# Minibinder design against sorbitol dehydrogenase

The target was sorbitol dehydrogenase from Gammaproteobacteria.

Target sequence, possibly a single domain: MDWLDEFYHLSSALTDYKVVQLKGTGVGEEYLDVLSTIIPQDILSELFDCYRSLKVQNSSKPKEQLIRDAILCDAKLGPVARNIIKMWYLSIWYQMPDDWRQQFGKPNQGSPKYQDVQFVVSRNAYIQGLVWEALGSHPMGAKQPGYGTWSDKPTDKGSVISTAS

Starting minibinder: DKELEKALKRLLKILEKIPNEEAEKYSDEFVDKVKKYLAENPGQDKEKIAEEVRKILIEIIDEIDAKQNQ

Structure prediction before any mutation:
Amino acid sequence: MDWLDEFYHLSSALTDYKVVQLKGTGVGEEYLDVLSTIIPQDILSELFDCYRSLKVQNSSKPKEQLIRDAILCDAKLGPVARNIIKMWYLSIWYQMPDDWRQQFGKPNQGSPKYQDVQFVVSRNAYIQGLVWEALGSHPMGAKQPGYGTWSDKPTDKGSVISTAS
Amino acid sequence: DKELEKALKRLLKILEKIPNEEAEKYSDEFVDKVKKYLAENPGQDKEKIAEEVRKILIEIIDEIDAKQNQ
């Protein structure tokens, strides 16, 4: 099972949106890239392993309770999971808490693409934030794939005009 | 939709100007309130969800403004 599929299922459990809705945003790969760049690989692996174990667990408890007890309340995994929720809803990565960084090691600092600081993940992520979906447009699976792709390049078209007349 | 996008942009702009710890706390509060509403109102009408999210945005912005002015 690759991490992208694991990430969508974990994200569905964390956000209360269906996997098909999250896949419909087109930004899940980008969020996973942020996580895998910033969060130490062994911690991210532990998070996915924990969720996988919960999926196969026979329990009378609601799945939300299992996620709360094993992930959200965990001192190591909880802050990562809360950042996943905030990325999906608001498209913002927040710097990991100082006490987390001291106790479990610092997030990876060596990537030029993403740093452990507060930032909006991307323009596409901002447009696809779940806060907009909570506003009650069409289901994500039926949502137009026009999440702001720049297939039209106004600057490029301006350059061509100079030769046409 | 433009009114709600304007409200969200205003919140995000405010969150950029306050200390990171405070910004994270308000972002968590906003997200927690939206998630709680959705969990308590499964299958809710899209228009009612939008109205509640707008109310939550305004409440958070007002809360930040009140704290900045104390």
């Amino acid at each position: 099972m690759d991490w992208l599929d694991e990430f969508y299922h974990l994200s569905s459990a964390l956000t209360d949106y269906k996997v098909v809705q999250l896949k419909g945003t087109g930004v899940g790969e980008e969020y996973l890239d942020v996580l895998s760049t910033i969060i130490p690989q062994d911690i991210l692996s532990e998070l996915f392993d924990c969720y996988r174990s919960l999926k196969v667990q026979n329990s009378s408890k609601p799945k939300e309770q299992l996620i709360r007890d094993a992930i959200l309340c965990d001192a190591k995994l909880g802050p990562v999971a809360r950042n996943i929720i905030k990325m999906w809803y608001l498209s913002i990565w927040y710097q990991m808490p100082d006490d987390w960084r001291q106790q479990f090691g610092k997030p990876n600092q060596g990537s030029p693409k993403y740093q452990d600081v507060q930032f909006v993940v991307s323009r596409n992520a901002y447009i696809q934030g779940l806060v907009w979906e909570a506003l009650g447009s069409h289901p994500m699976g039926a949502k137009q794939p026009g999440y702001g792709t720049w297939s039209d390049k106004p600057t490029d078209k301006g350059s061509v005009i100079s030769t046409a007349s | 939709d433009k009114e709600l996008e304007k409200a969200l942009k205003r919140l995000l702009k405010i969150l950029e100007k306050i200390p990171n710890e405070e910004a994270e706390k308000y972002s968590d509060e906003f997200v927690d309130k939206v998630k709680k509403y959705l969990a308590e109102n499964p299958g809710q009408d899209k228009e009612k969800i939008a109205e509640e999210v707008r109310k939550i945005l305004i409440e958070i912005i007002d809360e930040i403004d009140a704290k900045q002015n104390q």

All structures and binding outcomes here came from a predictive model, and none was measured experimentally.

Round 1. L12->I, in binder helix 1, was predicted to strengthen binding greatly and became the running best. The leucine had rested against target Y126; the isoleucine kept that contact and also reached target I92. The pose shifted, bringing binder L15, E16 and N20 against target I92, V120 and Q118, while binder L4, E5 and D28 lost their packing with target L135, W132 and K86. Isoleucine branches closer to the backbone, and that shape may have seated the helix better on this hydrophobic patch.

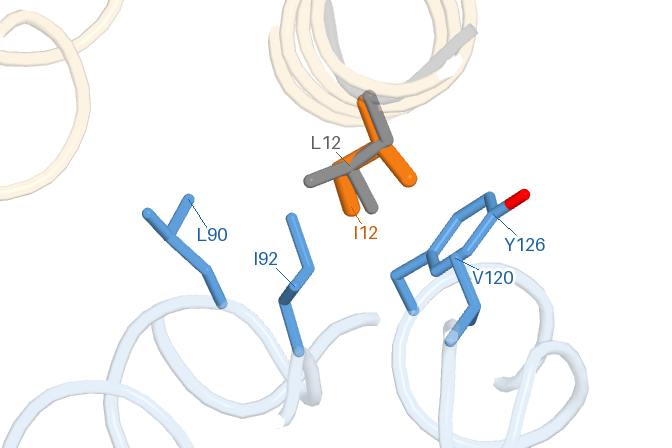
L12->I near target L90, I92, V120 and Y126, with the old binder overlaid on the new pose (old side chain gray, new one orange, target residues blue). Dashes in these pictures mark polar contacts in a single prediction; the text counts only contacts that most of the models share.

Round 2. With L15->G in helix 1, computed binding went down sharply, and the substitution was dropped. Binder L15 had leaned on target I92 and made a backbone hydrogen bond to target Q118. The variant could not be placed reliably on the target. Glycine removes the hydrophobic side chain and tends to loosen helices, and either effect could have contributed.

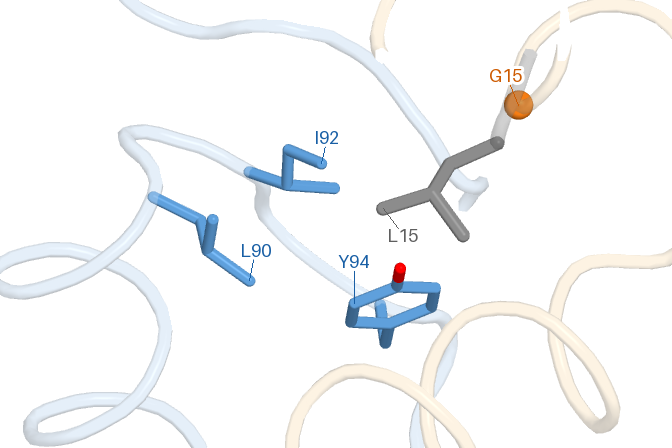
L15->G overlaid on the earlier pose, with target L90, I92 and Y94.

Round 3. K9->F, also in helix 1, ranked lower than the running best and was not kept. The lysine had lain against target Y126, whereas the phenylalanine only grazed target R123. The binder moved, and its D1 met target W132. The rigid ring apparently could not reproduce the packing of lysine's flexible chain.

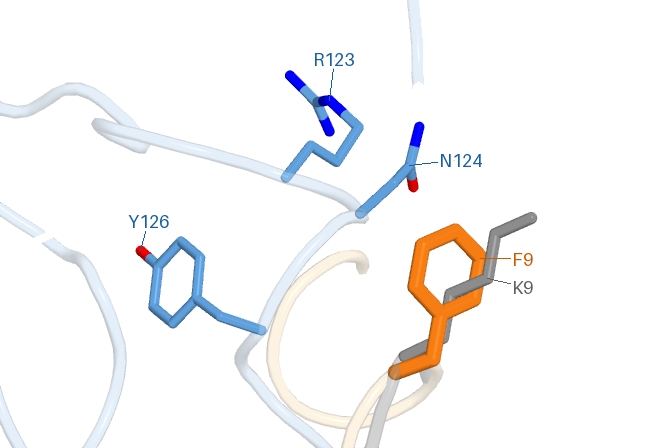
K9->F beside target R123, N124 and Y126.

Round 4. The helix 1 variant L15->T was expected to be a much weaker binder, so leucine stayed. No dependable pose emerged to show what became of the contacts with target I92 and Q118. Threonine, like glycine, offers less hydrophobic reach and suits a helix less well than leucine, which suggested that this position needed one or both properties.

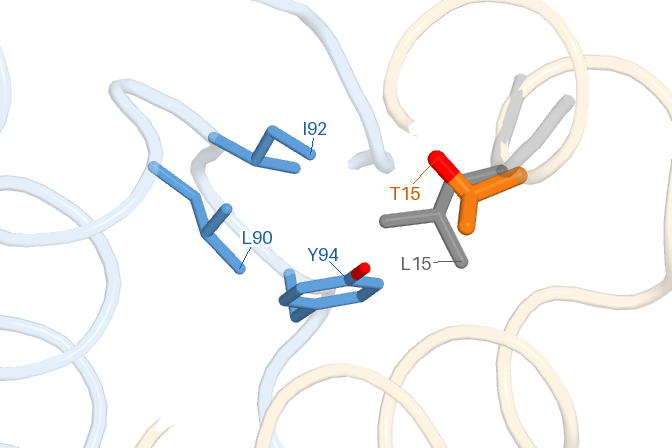
L15->T overlaid on the earlier pose, with target L90, I92 and Y94.

Round 5. L38->R, in helix 2, came out far ahead in the prediction and was carried forward. The leucine had touched target H138. In a shifted pose, the arginine lay against target Y17 and hydrogen-bonded to the backbone of target D16. A long side chain with a charged, hydrogen-donating tip probably suited this acidic loop better than a purely hydrophobic one.

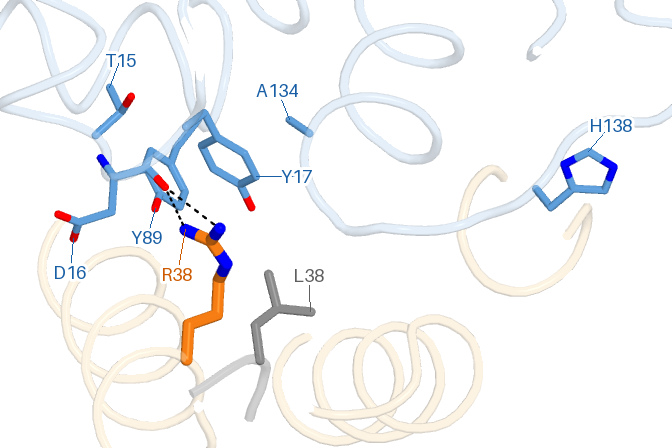
L38->R among target T15, D16, Y17, Y89, A134 and H138.

Round 6. E16->K in helix 1 was predicted to weaken binding greatly and was discarded. The glutamate had packed against target V120 and formed a salt bridge with target R123; the lysine merely brushed V120. As the pose changed, binder E5 and L8 gained contacts around target W132, while binder I12, L15 and A23 lost contacts with target L90, I92 and Y94. Repulsion between the new positive charge and target R123 was a plausible cause.

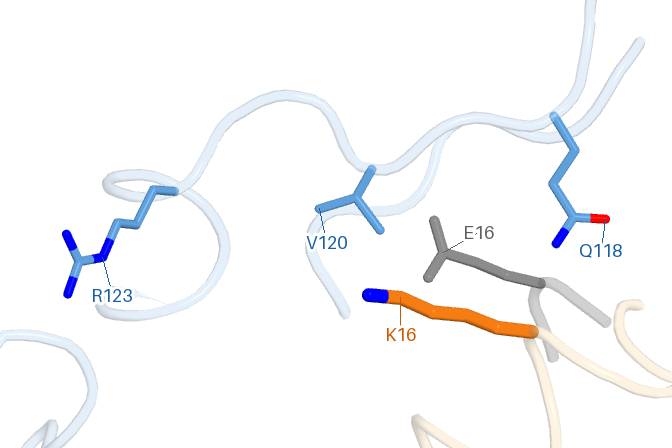
E16->K with target Q118, V120 and R123.

Round 7. K35->Y in helix 2 ranked far lower, leaving the running best unchanged. The lysine had made a salt bridge with target D16 and a hydrogen bond to the backbone of target L14, while resting on target Y89. The tyrosine variant had no trustworthy placement. A neutral ring cannot supply that charge pairing, and it may also have been too bulky.

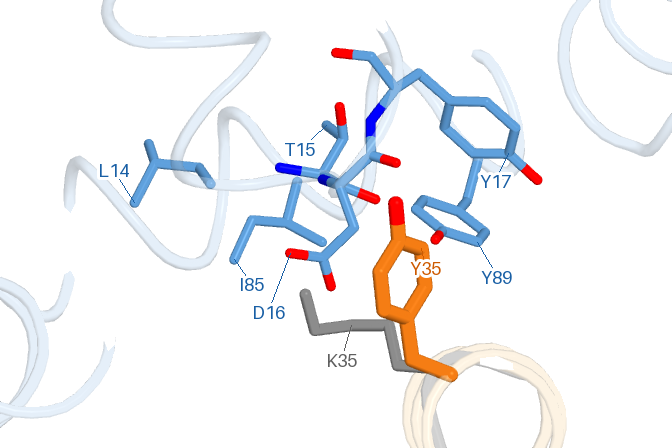
K35->Y overlaid on the earlier pose, with target L14, T15, D16, Y17, I85 and Y89.

Round 8. Computed binding went up with D1->S/N20->Q, and both substitutions joined the running best. At the binder's N-terminus, a glancing contact with target S137 gave way to an equally faint one with target L135. In helix 2, N20 had touched target Q118, whereas Q20 lay against target Y94 and Q95 and hydrogen-bonded to the Q95 backbone. Binder I12 and S27 gained packing with target V120 and K86, though binder K35 lost it with target Y89. The longer amide looked the likelier contributor, but neither substitution was tested alone.

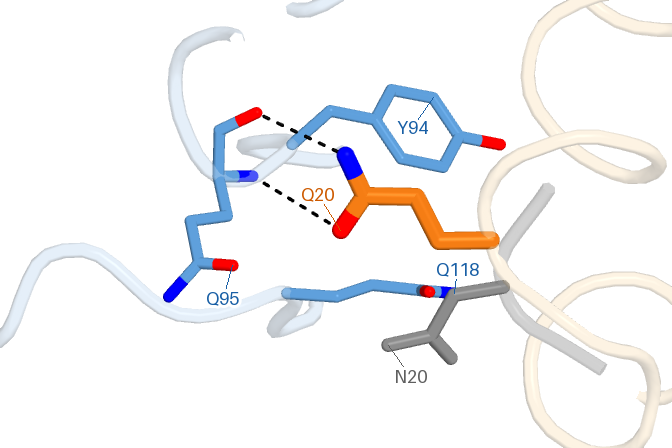
N20->Q with target Y94, Q95 and Q118.

Round 9. D45->N, in a binder loop, left computed binding about the same and was not adopted. Neither residue made a lasting contact with the target, which probably explained why removing the charge mattered little. The pose did shift, with binder K35 meeting target T15 and binder L4 leaving target V131.

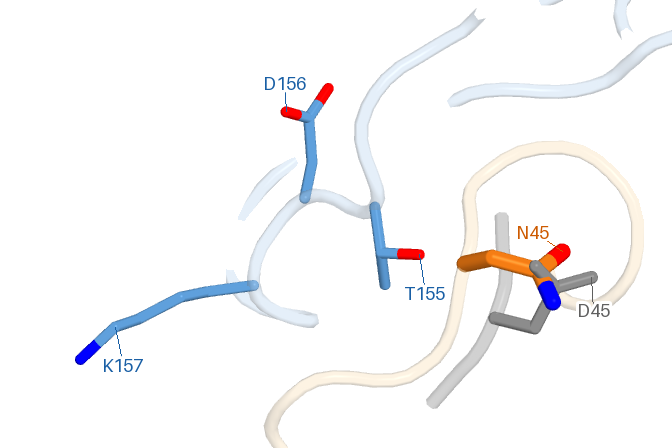
D45->N with target T155, D156 and K157.

Round 10. S27->F in helix 2 came out far behind in the prediction and was set aside. The serine had nestled against target K86 and Y94, hydrogen-bonding to the latter. The variant's position on the target was uncertain. A large ring probably did not fit this close approach, and it could not replace the hydroxyl's hydrogen bonding.

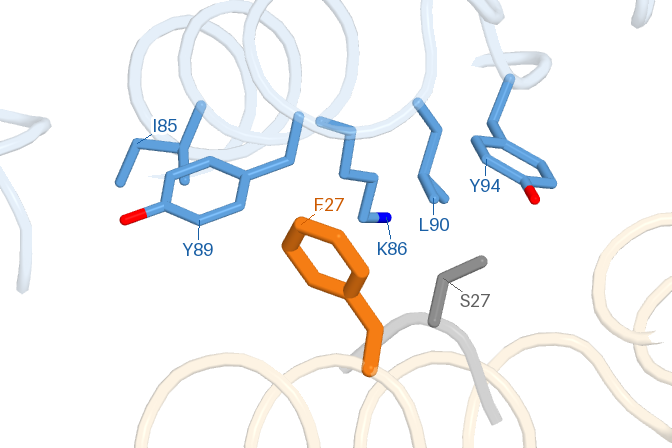
S27->F among target I85, K86, Y89, L90 and Y94.

Round 11. The loop substitution D45->S ranked about level with the running best and was not retained. Serine, like aspartate, had no persistent target partner, although binder V53 picked up a contact with target L135. Together with the asparagine result, this suggested that the position tolerated small polar residues, charged or not.

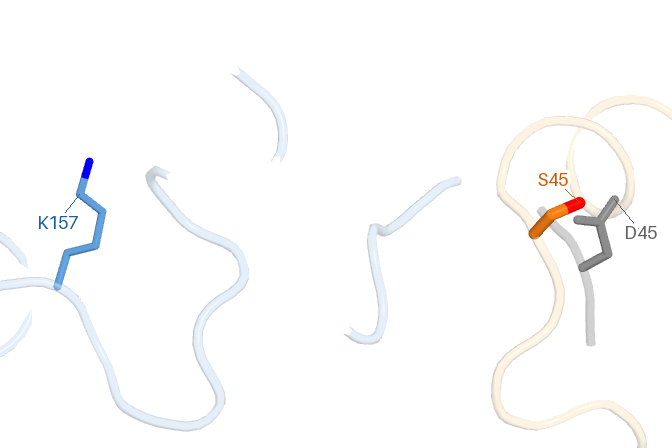
D45->S with target K157.

Round 12. E16->I in helix 1 made essentially no difference to predicted binding, and glutamate was kept. The isoleucine still packed against target V120 but had no salt bridge to target R123. In the altered pose, binder L15 and K35 reached target L90 and T15, while binder E5 and S27 lost packing with target I127 and K86. The salt bridge thus appeared replaceable, and lysine's earlier penalty more likely reflected its positive charge or poorer packing.

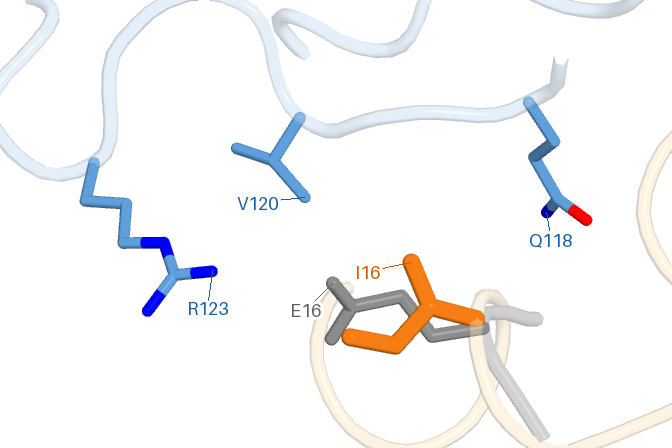
E16->I with target Q118, V120 and R123.

Round 13. S27->I/F30->S, both in helix 2, was expected to give a far weaker binder and was dropped. Binder S27 had fitted against target K86 and Y94, and binder F30 had covered target Y89, L90 and L130. The model found no convincing arrangement for the variant. Crowding at position 27 would agree with round 10, but losing the aromatic ring at position 30 could also have been costly, and the effects could not be separated.

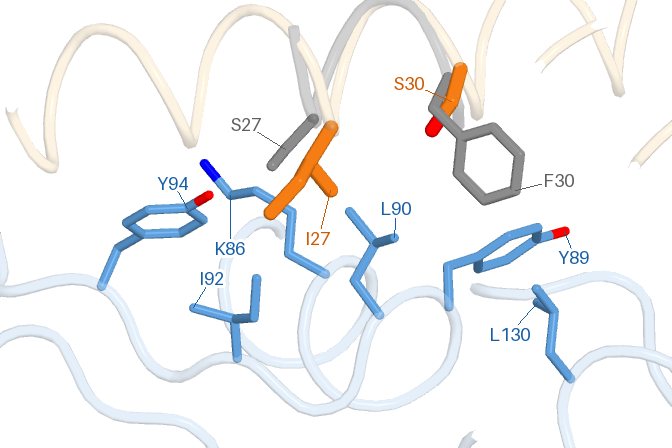
S27->I/F30->S overlaid on the earlier pose, with target K86, Y89, L90, I92, Y94 and L130.

Round 14. Computed binding fell steeply with Q20->G/E24->Q in helix 2, and neither substitution was kept. Glycine gave up the contacts of binder Q20 with target Y94 and Q95. Binder Q24 stayed against target Y94 and gained a hydrogen bond to the target Q95 backbone, but the glutamate's salt bridge with target K86 became a hydrogen bond. Helix 1 contacts also rearranged, with binder I12 leaving target L90. Lost packing, lost charge pairing or glycine's flexibility could each have been responsible.

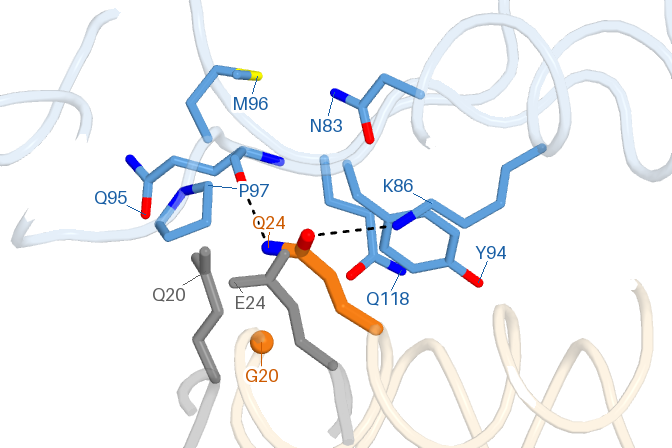
Q20->G/E24->Q with target N83, K86, Y94, Q95, M96, P97 and Q118.

Round 15. L11->Y/E47->G, in helices 1 and 3, was predicted to weaken binding and was not carried forward. The tyrosine settled on target L90, which the leucine had only skimmed, and the glycine lost the glutamate's faint contact with target A134. Binder R38 gained a hydrogen bond to the target T15 backbone, but binder I12 lost target L90, and binder L15 lost target I92 and Q118. The tyrosine may have displaced its neighbours, although glycine could also have unsettled helix 3.

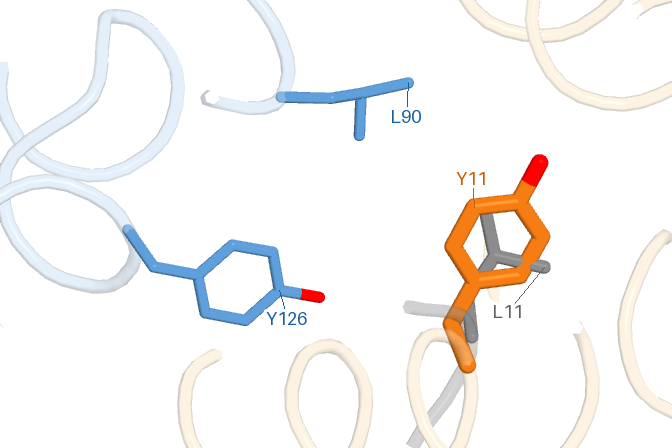
L11->Y with target L90 and Y126.

Round 16. D28->G/K35->L in helix 2 ranked far lower, and the running best stood. The salt bridge from binder D28 to target K86 dwindled to a slight touch. The leucine packed against target L72 and I85, replacing the lysine's bonds to target D16 and the target L14 backbone. The binder shifted, and its I12 and L15 lost target V120 and I92. The new hydrophobic contacts apparently did not make up for the lost interactions, though the cost could not be assigned to either substitution.

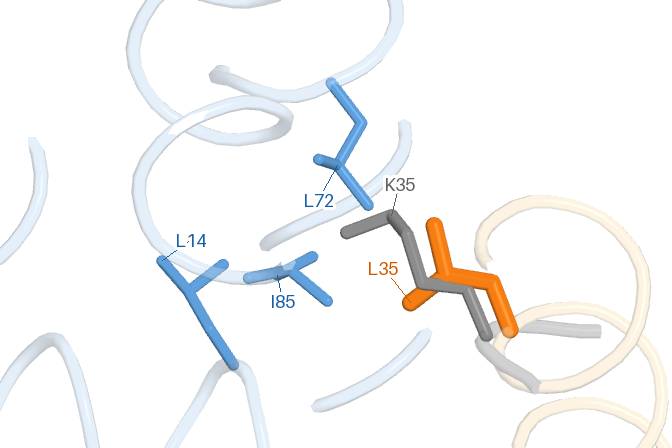
K35->L with target L14, L72 and I85, the old binder overlaid on the new pose.

The best design overall came from round 8. It carried D1->S/L12->I/N20->Q/L38->R, had a confidently modelled interface and was predicted to bind far more strongly than the starting design.

Final sequence: SKELEKALKRLIKILEKIPQEEAEKYSDEFVDKVKKYRAENPGQDKEKIAEEVRKILIEIIDEIDAKQNQ

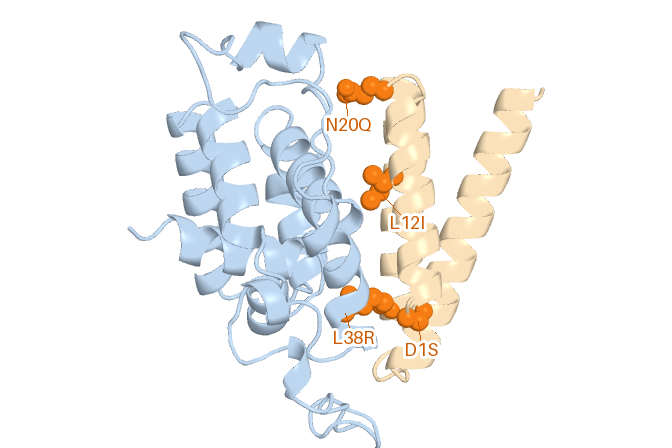
The whole final complex, with the target pale blue, the binder pale orange and the side chains that differ from the start as orange spheres.

On binder helix 1, the predictions favored aliphatic side chains facing target L90, I92 and V120: isoleucine at position 12 and leucine at 15. Position 16 could be glutamate or isoleucine, both of which packed against target V120.

On binder helix 2, they favored a small serine at 27 against target Y94, and lysine at 35 and arginine at 38 bonding to the target loop around D16. In the final model, binder R38 also formed a salt bridge with target E133. Support for glutamine at 20 near target Q95, acidic residues at 24 and 28 facing target K86, and phenylalanine at 30 over target Y89 and L90 came only from contacts and paired substitutions.

The predictions argued against phenylalanine at binder position 9, glycine or threonine at 15, lysine at 16, bulk at 27 and loss of the lysine at 35. Small polar substitutions at loop position 45 made little difference.